# Changing a minibinder against a DUF433 protein, residue by residue

Our target was a protein containing DUF433, and the sequence shown may be just one domain of it.

Target sequence: MKVIFGKNIIADSQILAGKPVIRGTRIPVDLILKKLAENIPADEILRDYPRLTKDHIQEILKYAHSLVSREEVYPASL

Starting minibinder: MSEIDIKISILENLERKIRRRRYTSIMRIILRFVINQVYNAAGKKYEAQAEVLFKKASDEQKLAAIDSALKVARKLKAAQ

Every structure and binding outcome here came from computer prediction, and none was measured in the laboratory.

## Binder helix 1 and the loop after helix 2

We began with Ile10→Tyr, which scored far below its parent, the starting design. In the parent, this isoleucine on the binder's first helix lay against target His65 and Val68. With tyrosine there, the prediction could not settle on a reliable arrangement of the two proteins, so we had no new contacts to inspect. Tyrosine has a long, rigid ring with a polar tip, and a reasonable guess is that it did not fit a space suited to a compact hydrocarbon. We kept isoleucine.

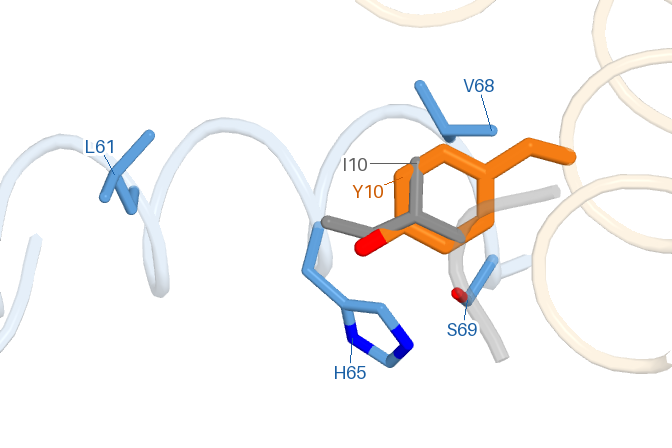
Ile10→Tyr beside target Leu61, His65, Val68 and Ser69, with the old side chain gray, the new one orange and the target's residues blue, as in all the close-ups. Throughout, dashed lines are the polar contacts of just the one model drawn; the text counts only contacts that most of the models share.

The next design carried Tyr46→Pro, and it scored above the parent. Binder position 46 sat in the loop between helices 2 and 3, and neither residue made lasting contact with the target, so the contacts did not explain the gain. Proline restricts the backbone, and it may have steadied the turn between the helices. This design became the parent, and everything that followed carried Pro46.

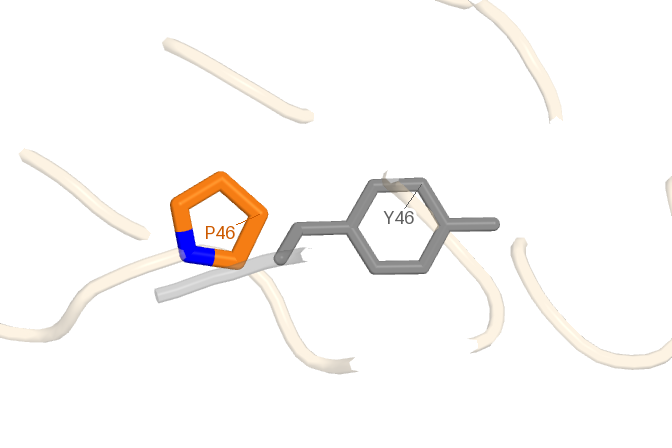
Tyr46→Pro in a binder loop, with no target residue near enough to be drawn.

Back on helix 1, Ile6→Gln fell far below the new parent. The isoleucine had rested against target Leu61, Lys62 and His65, and the glutamine design gave no trustworthy model of the complex. Lysine and histidine may sound like partners for a polar group, but the carbon chain of one and the ring face of the other also offer surface to a hydrophobic neighbor. Together with Leu61, they probably made a patch better covered by isoleucine than by an amide, which is costly to take out of water.

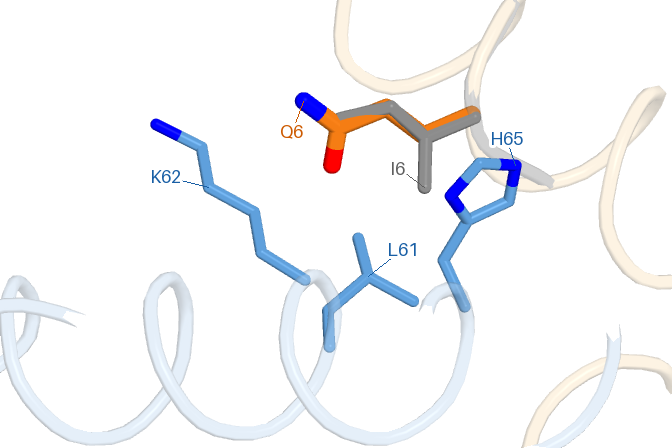
Ile6→Gln, with the variant laid onto the earlier design's pose, near target Leu61, Lys62 and His65.

One turn along the same helix, Ser9→Leu also scored far below the parent. The binder's serine had formed a hydrogen bond with target His65. Leucine still touched that histidine, but its side chain has no way to make such a bond. The lost bond, the added bulk or both could have been responsible. Notice that the same target histidine had hydrophobic neighbors at binder positions 6 and 10 and a polar partner at position 9, so the chemistry it favored seemed to depend on the direction of approach.

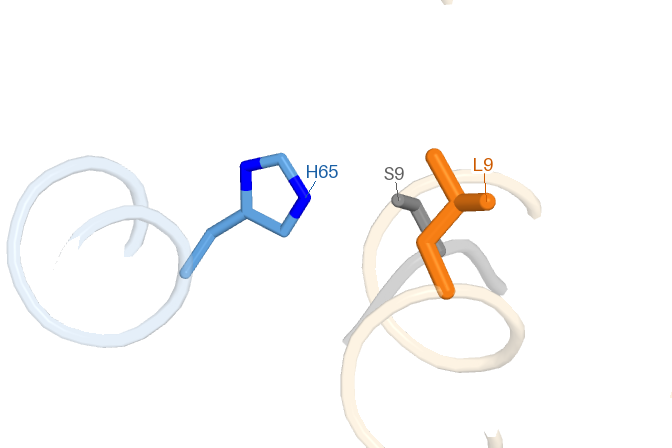
Ser9→Leu next to target His65.

## Binder helices 2 and 3

On helix 2, the change Arg32→Val put the design far below the parent. Arginine had leaned against target Ala37, and so did valine, which left the contacts with little to say about so large a drop. Valine is short, uncharged and branched close to the backbone, and it is less comfortable in a helix. Perhaps the arginine mattered for its reach, for its charge near target Glu38, or for the helix itself. Arg32 stayed.

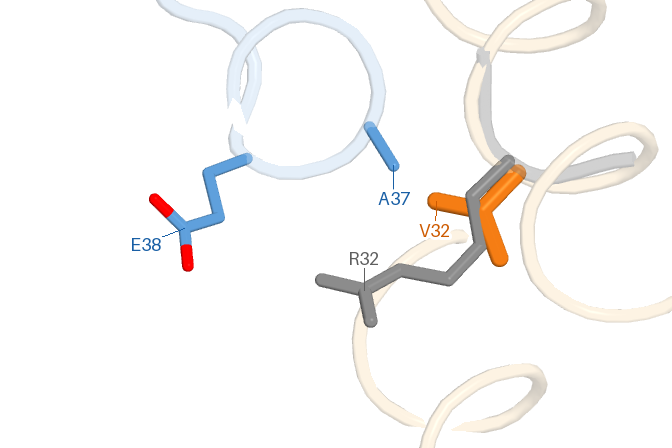
Arg32→Val with target Ala37 and Glu38.

With Gln49→Lys, the design scored about level with the parent. This position belonged to the binder's third helix, and it did not consistently meet the target before or after the change. Both side chains are long, polar and at home in a helix, and the added positive charge apparently made little difference there. The change was not carried forward.

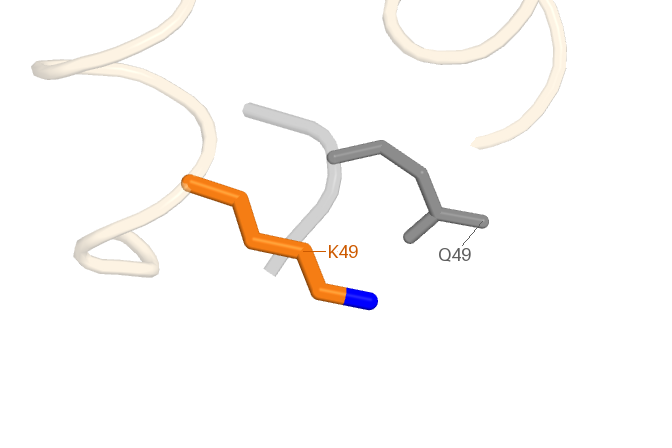
Gln49→Lys, with the old binder laid onto the new pose and no target residue close enough to appear.

Ile26→Thr, back on helix 2, scored below the parent. The binder's isoleucine had only grazed target Leu33 and Leu67, and threonine kept just the faint contact with Leu67. Threonine branches the way isoleucine does, but it is smaller and carries a hydroxyl, which leucines cannot hydrogen bond with through their side chains. The likely lesson was that even light hydrophobic cover at this spot was worth having, although the change could also have weakened the binder's helix.

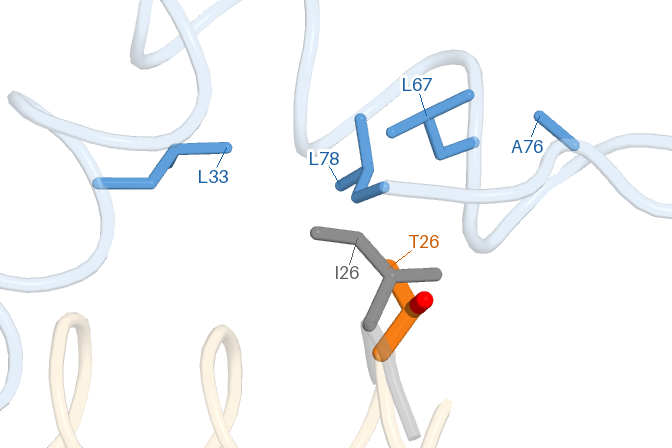
Ile26→Thr among target Leu33, Leu67, Ala76 and Leu78.

Then came Phe33→Met, which scored above the parent. The binder's phenylalanine had sat against target Leu33, Leu36, Ala37 and Leu61. Methionine held on to Leu33, Leu36 and Ala37 and gave up Leu61, so the design improved while losing a contact. Why might that be? Methionine is still hydrophobic, but it is slender and flexible, and it may have settled among these side chains more easily than a rigid ring. This design, with Met33 and Pro46, became the parent.

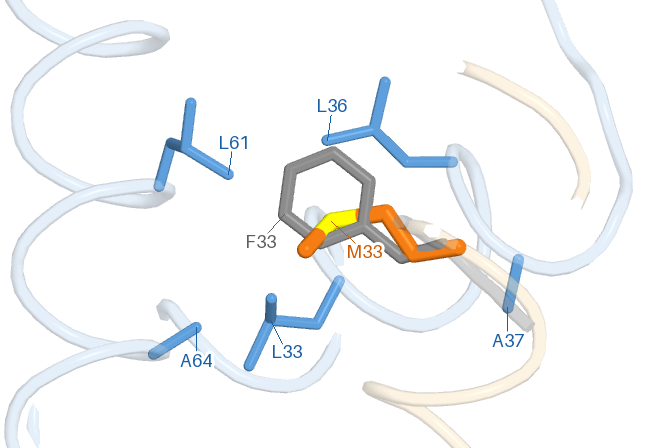
Phe33→Met among target Leu33, Leu36, Ala37, Leu61 and Ala64.

## The target helix from Leu61 to Ser69

Asn13→His left the design roughly even with the parent. From binder helix 1, asparagine had touched target Val68 and Ser69, and histidine touched the same residues. One polar side chain had replaced another, and the larger ring apparently found room without adding anything useful. The parent kept its asparagine.

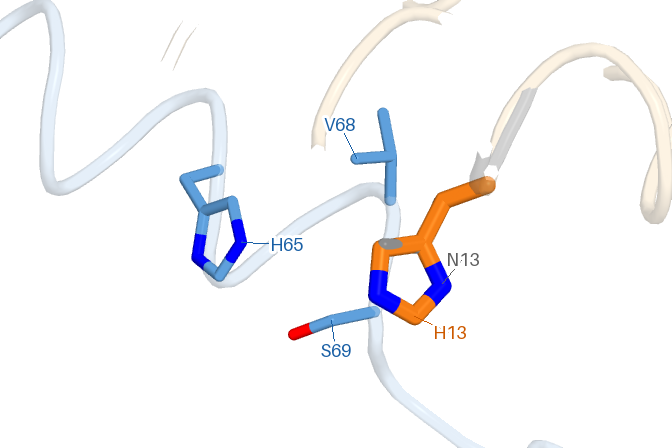
Asn13→His beside target His65, Val68 and Ser69.

For Lys7→Ile, the result was a design far below the parent. Both side chains reached from helix 1 to target Leu61, and you might have expected isoleucine to be the more natural partner for a leucine. But contacts shifted elsewhere too. Binder Ile10 picked up target Ala64, binder Met33 traded target Leu33 for Leu61, and binder Asn36 gained a hydrogen bond to the backbone of target Leu36.

One reading is that the branched side chain nudged the binder into a less favorable seat. Lysine can lay its flexible carbon chain against a leucine while leaving its charge in water, and that may have suited this position better.

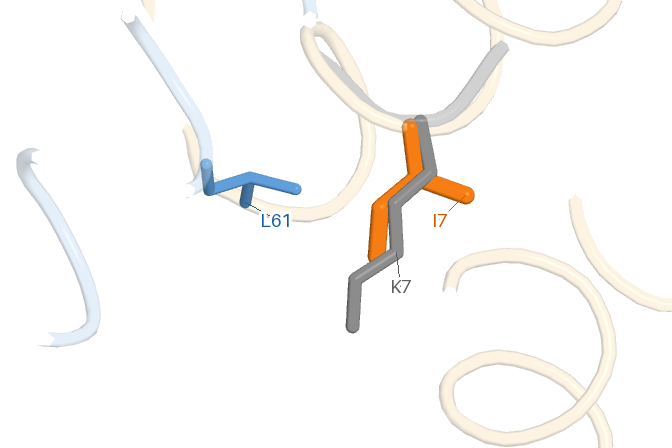
Lys7→Ile next to target Leu61.

The design with Ile30→Met landed far below the parent as well. Reaching across from binder helix 2, the isoleucine had nestled against target Ala64, Leu67 and Val68. With methionine, no dependable bound arrangement emerged. Since both residues are hydrophobic, the difference probably lay in shape, with a compact, branched side chain filling this spot better than a long, mobile one. So methionine's benefit at binder position 33 did not extend even one helical turn away.

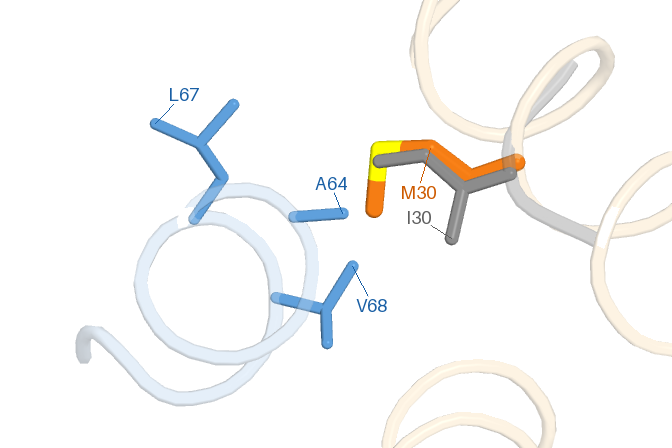
Ile30→Met with target Ala64, Leu67 and Val68.

## Binder helix 2 along target Leu33 to Asn39

Toward the end of helix 2, Asn40→Ile scored below the parent. The binder's asparagine had made a hydrogen bond to Asn39, in a loop of the target. Isoleucine could not form that bond and only brushed the same residue. It seemed that a hydrophobic side chain had little to offer such a polar partner.

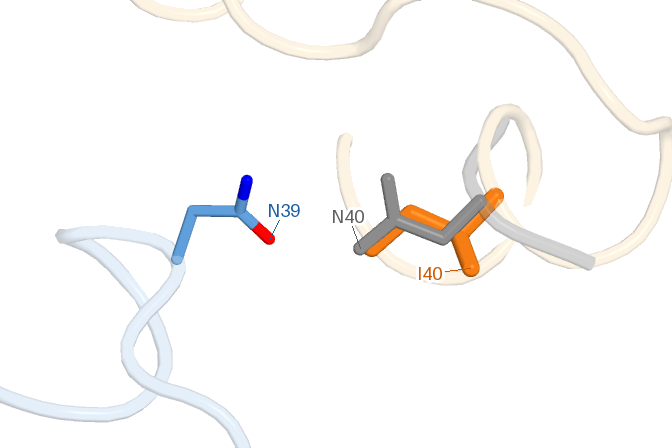
Asn40→Ile near target Asn39.

At the same position, Asn40→Glu also came in below the parent. Glutamate can accept hydrogen bonds, yet it too lost the bond to target Asn39 and made only glancing contact. Polarity alone was evidently not enough. Taken together, these designs suggested that asparagine had the length and geometry to meet its partner, helped perhaps by an amide that can both donate and accept. Asn40 remained.

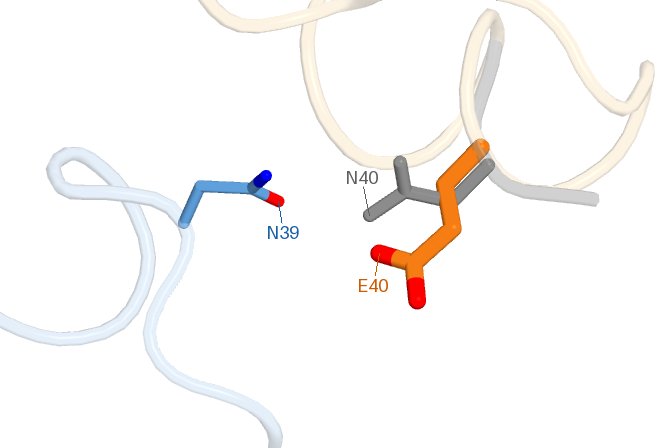
Asn40→Glu near target Asn39.

Met33→Tyr dropped the design far below the parent. Tyrosine kept methionine's contacts with target Leu33, Leu36 and Ala37, and it reached Leu61 as phenylalanine once had. Both aromatic residues had now touched more of the target than methionine and both had scored below it. That fitted the idea of a site that preferred a flexible chain to a ring. Tyrosine may have paid a further price for bringing a hydroxyl into hydrophobic surroundings.

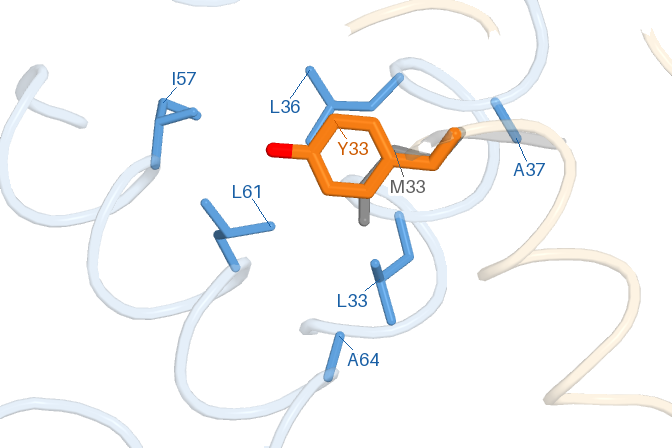
Met33→Tyr among target Leu33, Leu36, Ala37, Ile57, Leu61 and Ala64.

A turn earlier on helix 2, Ile29→Leu scored about the same as the parent. Isoleucine had lain against target Leu33 and Lys34, and leucine kept those contacts while extending to Ala37. Meanwhile, binder Met33 lost its own contact with Ala37, and binder Asn36 gained a hydrogen bond to the backbone of target Leu36. The gains and the loss may have offset each other. This position accepted either branching pattern, and we continued with isoleucine.

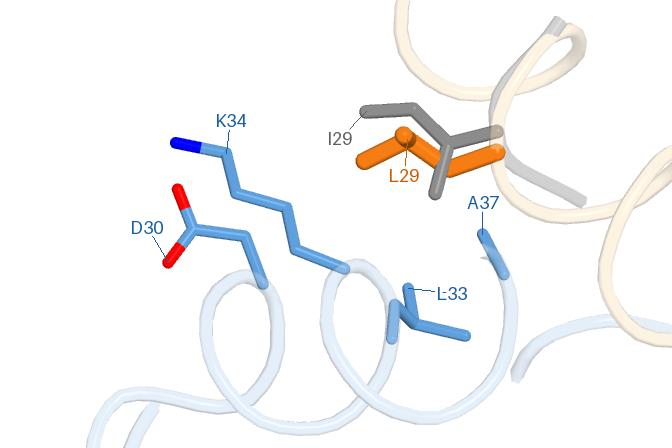
Ile29→Leu with target Asp30, Leu33, Lys34 and Ala37.

## Binder helices 1 and 3

Asn13→Arg scored neither clearly above nor clearly below the parent. Like asparagine, arginine touched target Val68 and Ser69, and it added a hydrogen bond to Ser69. A new bond looks attractive in a model, but water competes for such bonds, and holding a long side chain still has a cost. Those effects may have cancelled the benefit, and the change was not kept.

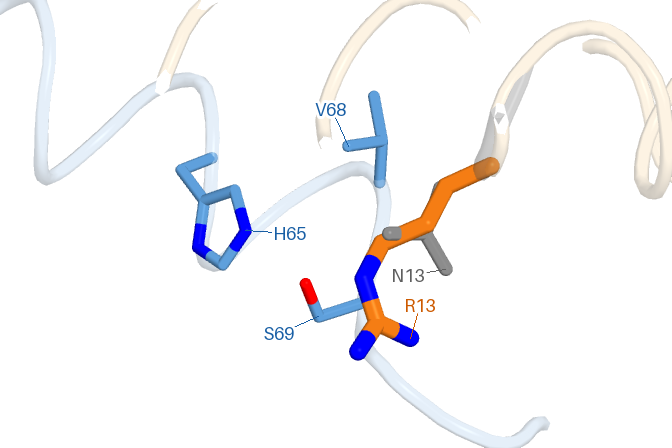
Arg in place of Asn13 (Asn13→Arg), beside target His65, Val68 and Ser69.

On helix 3, Glu51→Lys gave a design on a par with the parent. Neither the glutamate nor the lysine maintained contact with the target. As at binder position 49, a shift in charge on this helix had little predicted effect on binding, even though this one was a full reversal. Glu51 stayed in place.

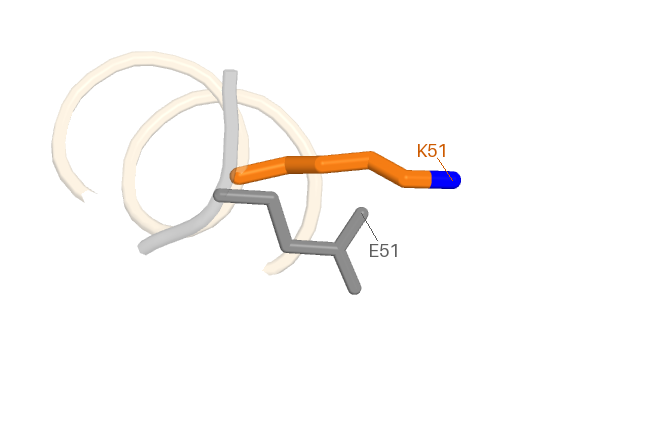
Glu51→Lys on binder helix 3, with no target residue within drawing distance.

The design with Asn13→Glu also scored close to the parent. Glutamate preserved the contacts with target Val68 and Ser69, and nearby, binder Lys17 gained a hydrogen bond to the backbone of Val68. Neutral, positive and negative side chains had now all performed alike at position 13. It appeared to touch the target without depending on any particular polar interaction, and asparagine was again retained.

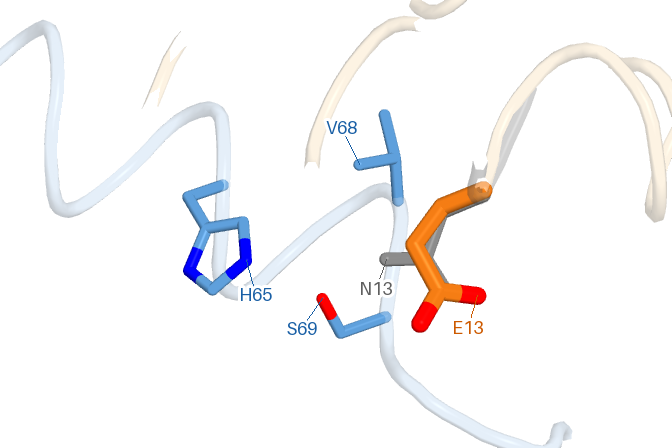
Asn13→Glu beside target His65, Val68 and Ser69.

Ile10→Tyr came up again, now with Met33 and Pro46 in place, and it scored far below the parent. The binder's isoleucine still lay against target His65 and Val68, and the tyrosine design once more yielded no reliable model of the complex. The changes elsewhere had not rescued it, which strengthened the inference that tyrosine was a poor fit for this spot.

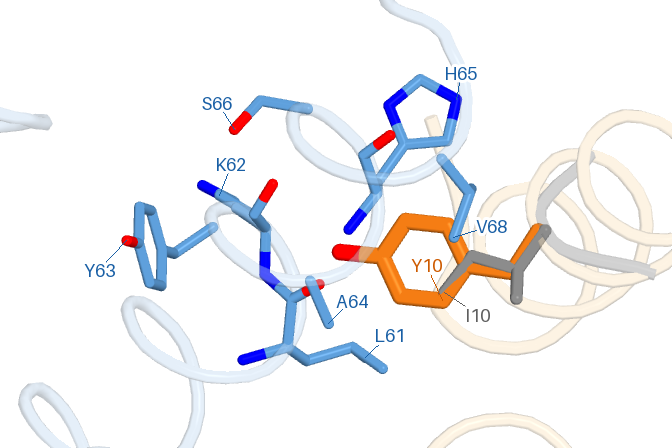
Ile10→Tyr, with the variant laid onto the earlier design's pose, along target residues Leu61 to Ser66 and Val68.

## The whole interface

The best design overall was Phe33→Met + Tyr46→Pro. It scored far above the starting design, and its interface was predicted with confidence. Each change had brought a gain when it was introduced, one within the interface and one away from it.

Final minibinder: MSEIDIKISILENLERKIRRRRYTSIMRIILRMVINQVYNAAGKKPEAQAEVLFKKASDEQKLAAIDSALKVARKLKAAQ

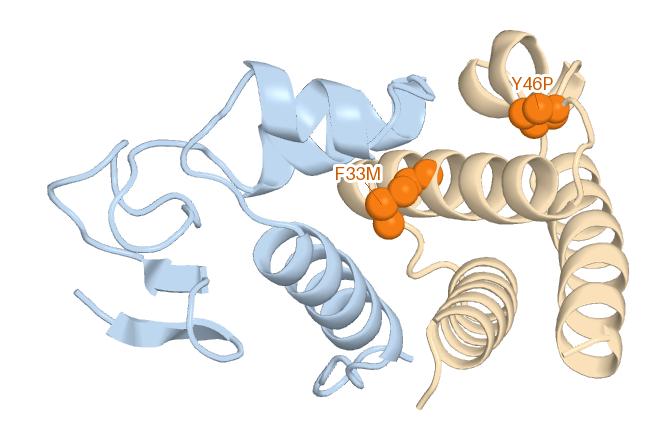
The whole final complex, with the target pale blue, the binder pale orange and the side chains changed by Phe33→Met + Tyr46→Pro shown as orange spheres.

So what did this target want from a binder? The predictions favored hydrophobic side chains of particular shapes against its helices. Binder Ile6 and Ile10 covered the stretch from target Leu61 to Val68, and binder Ile30 fitted against Ala64, Leu67 and Val68. Binder Leu14 and Met27 also met Val68, though neither was varied. Against target Leu33, Leu36 and Ala37, the preferred residue at binder position 33 was a flexible methionine. Position 29 accepted isoleucine or leucine, and position 26 did better with isoleucine than with threonine.

Around those contacts, the predictions favored keeping binder Ser9 and Asn40 as hydrogen bond partners for target His65 and Asn39, and the long, charged Lys7 and Arg32 beside target Leu61 and Ala37. Proline was preferred to tyrosine in the binder's loop at position 46. Binder positions 13, 49 and 51 tolerated every polar or charged replacement tried.

What the predictions argued against was an aromatic ring at binder position 10 or 33, a polar group at 6 or 26, methionine at 30, glutamate at 40, and branched hydrophobic residues at 7, 9, 32 or 40. Above all, they favored a side chain that matched its spot in shape and chemistry over one that simply touched more of the target.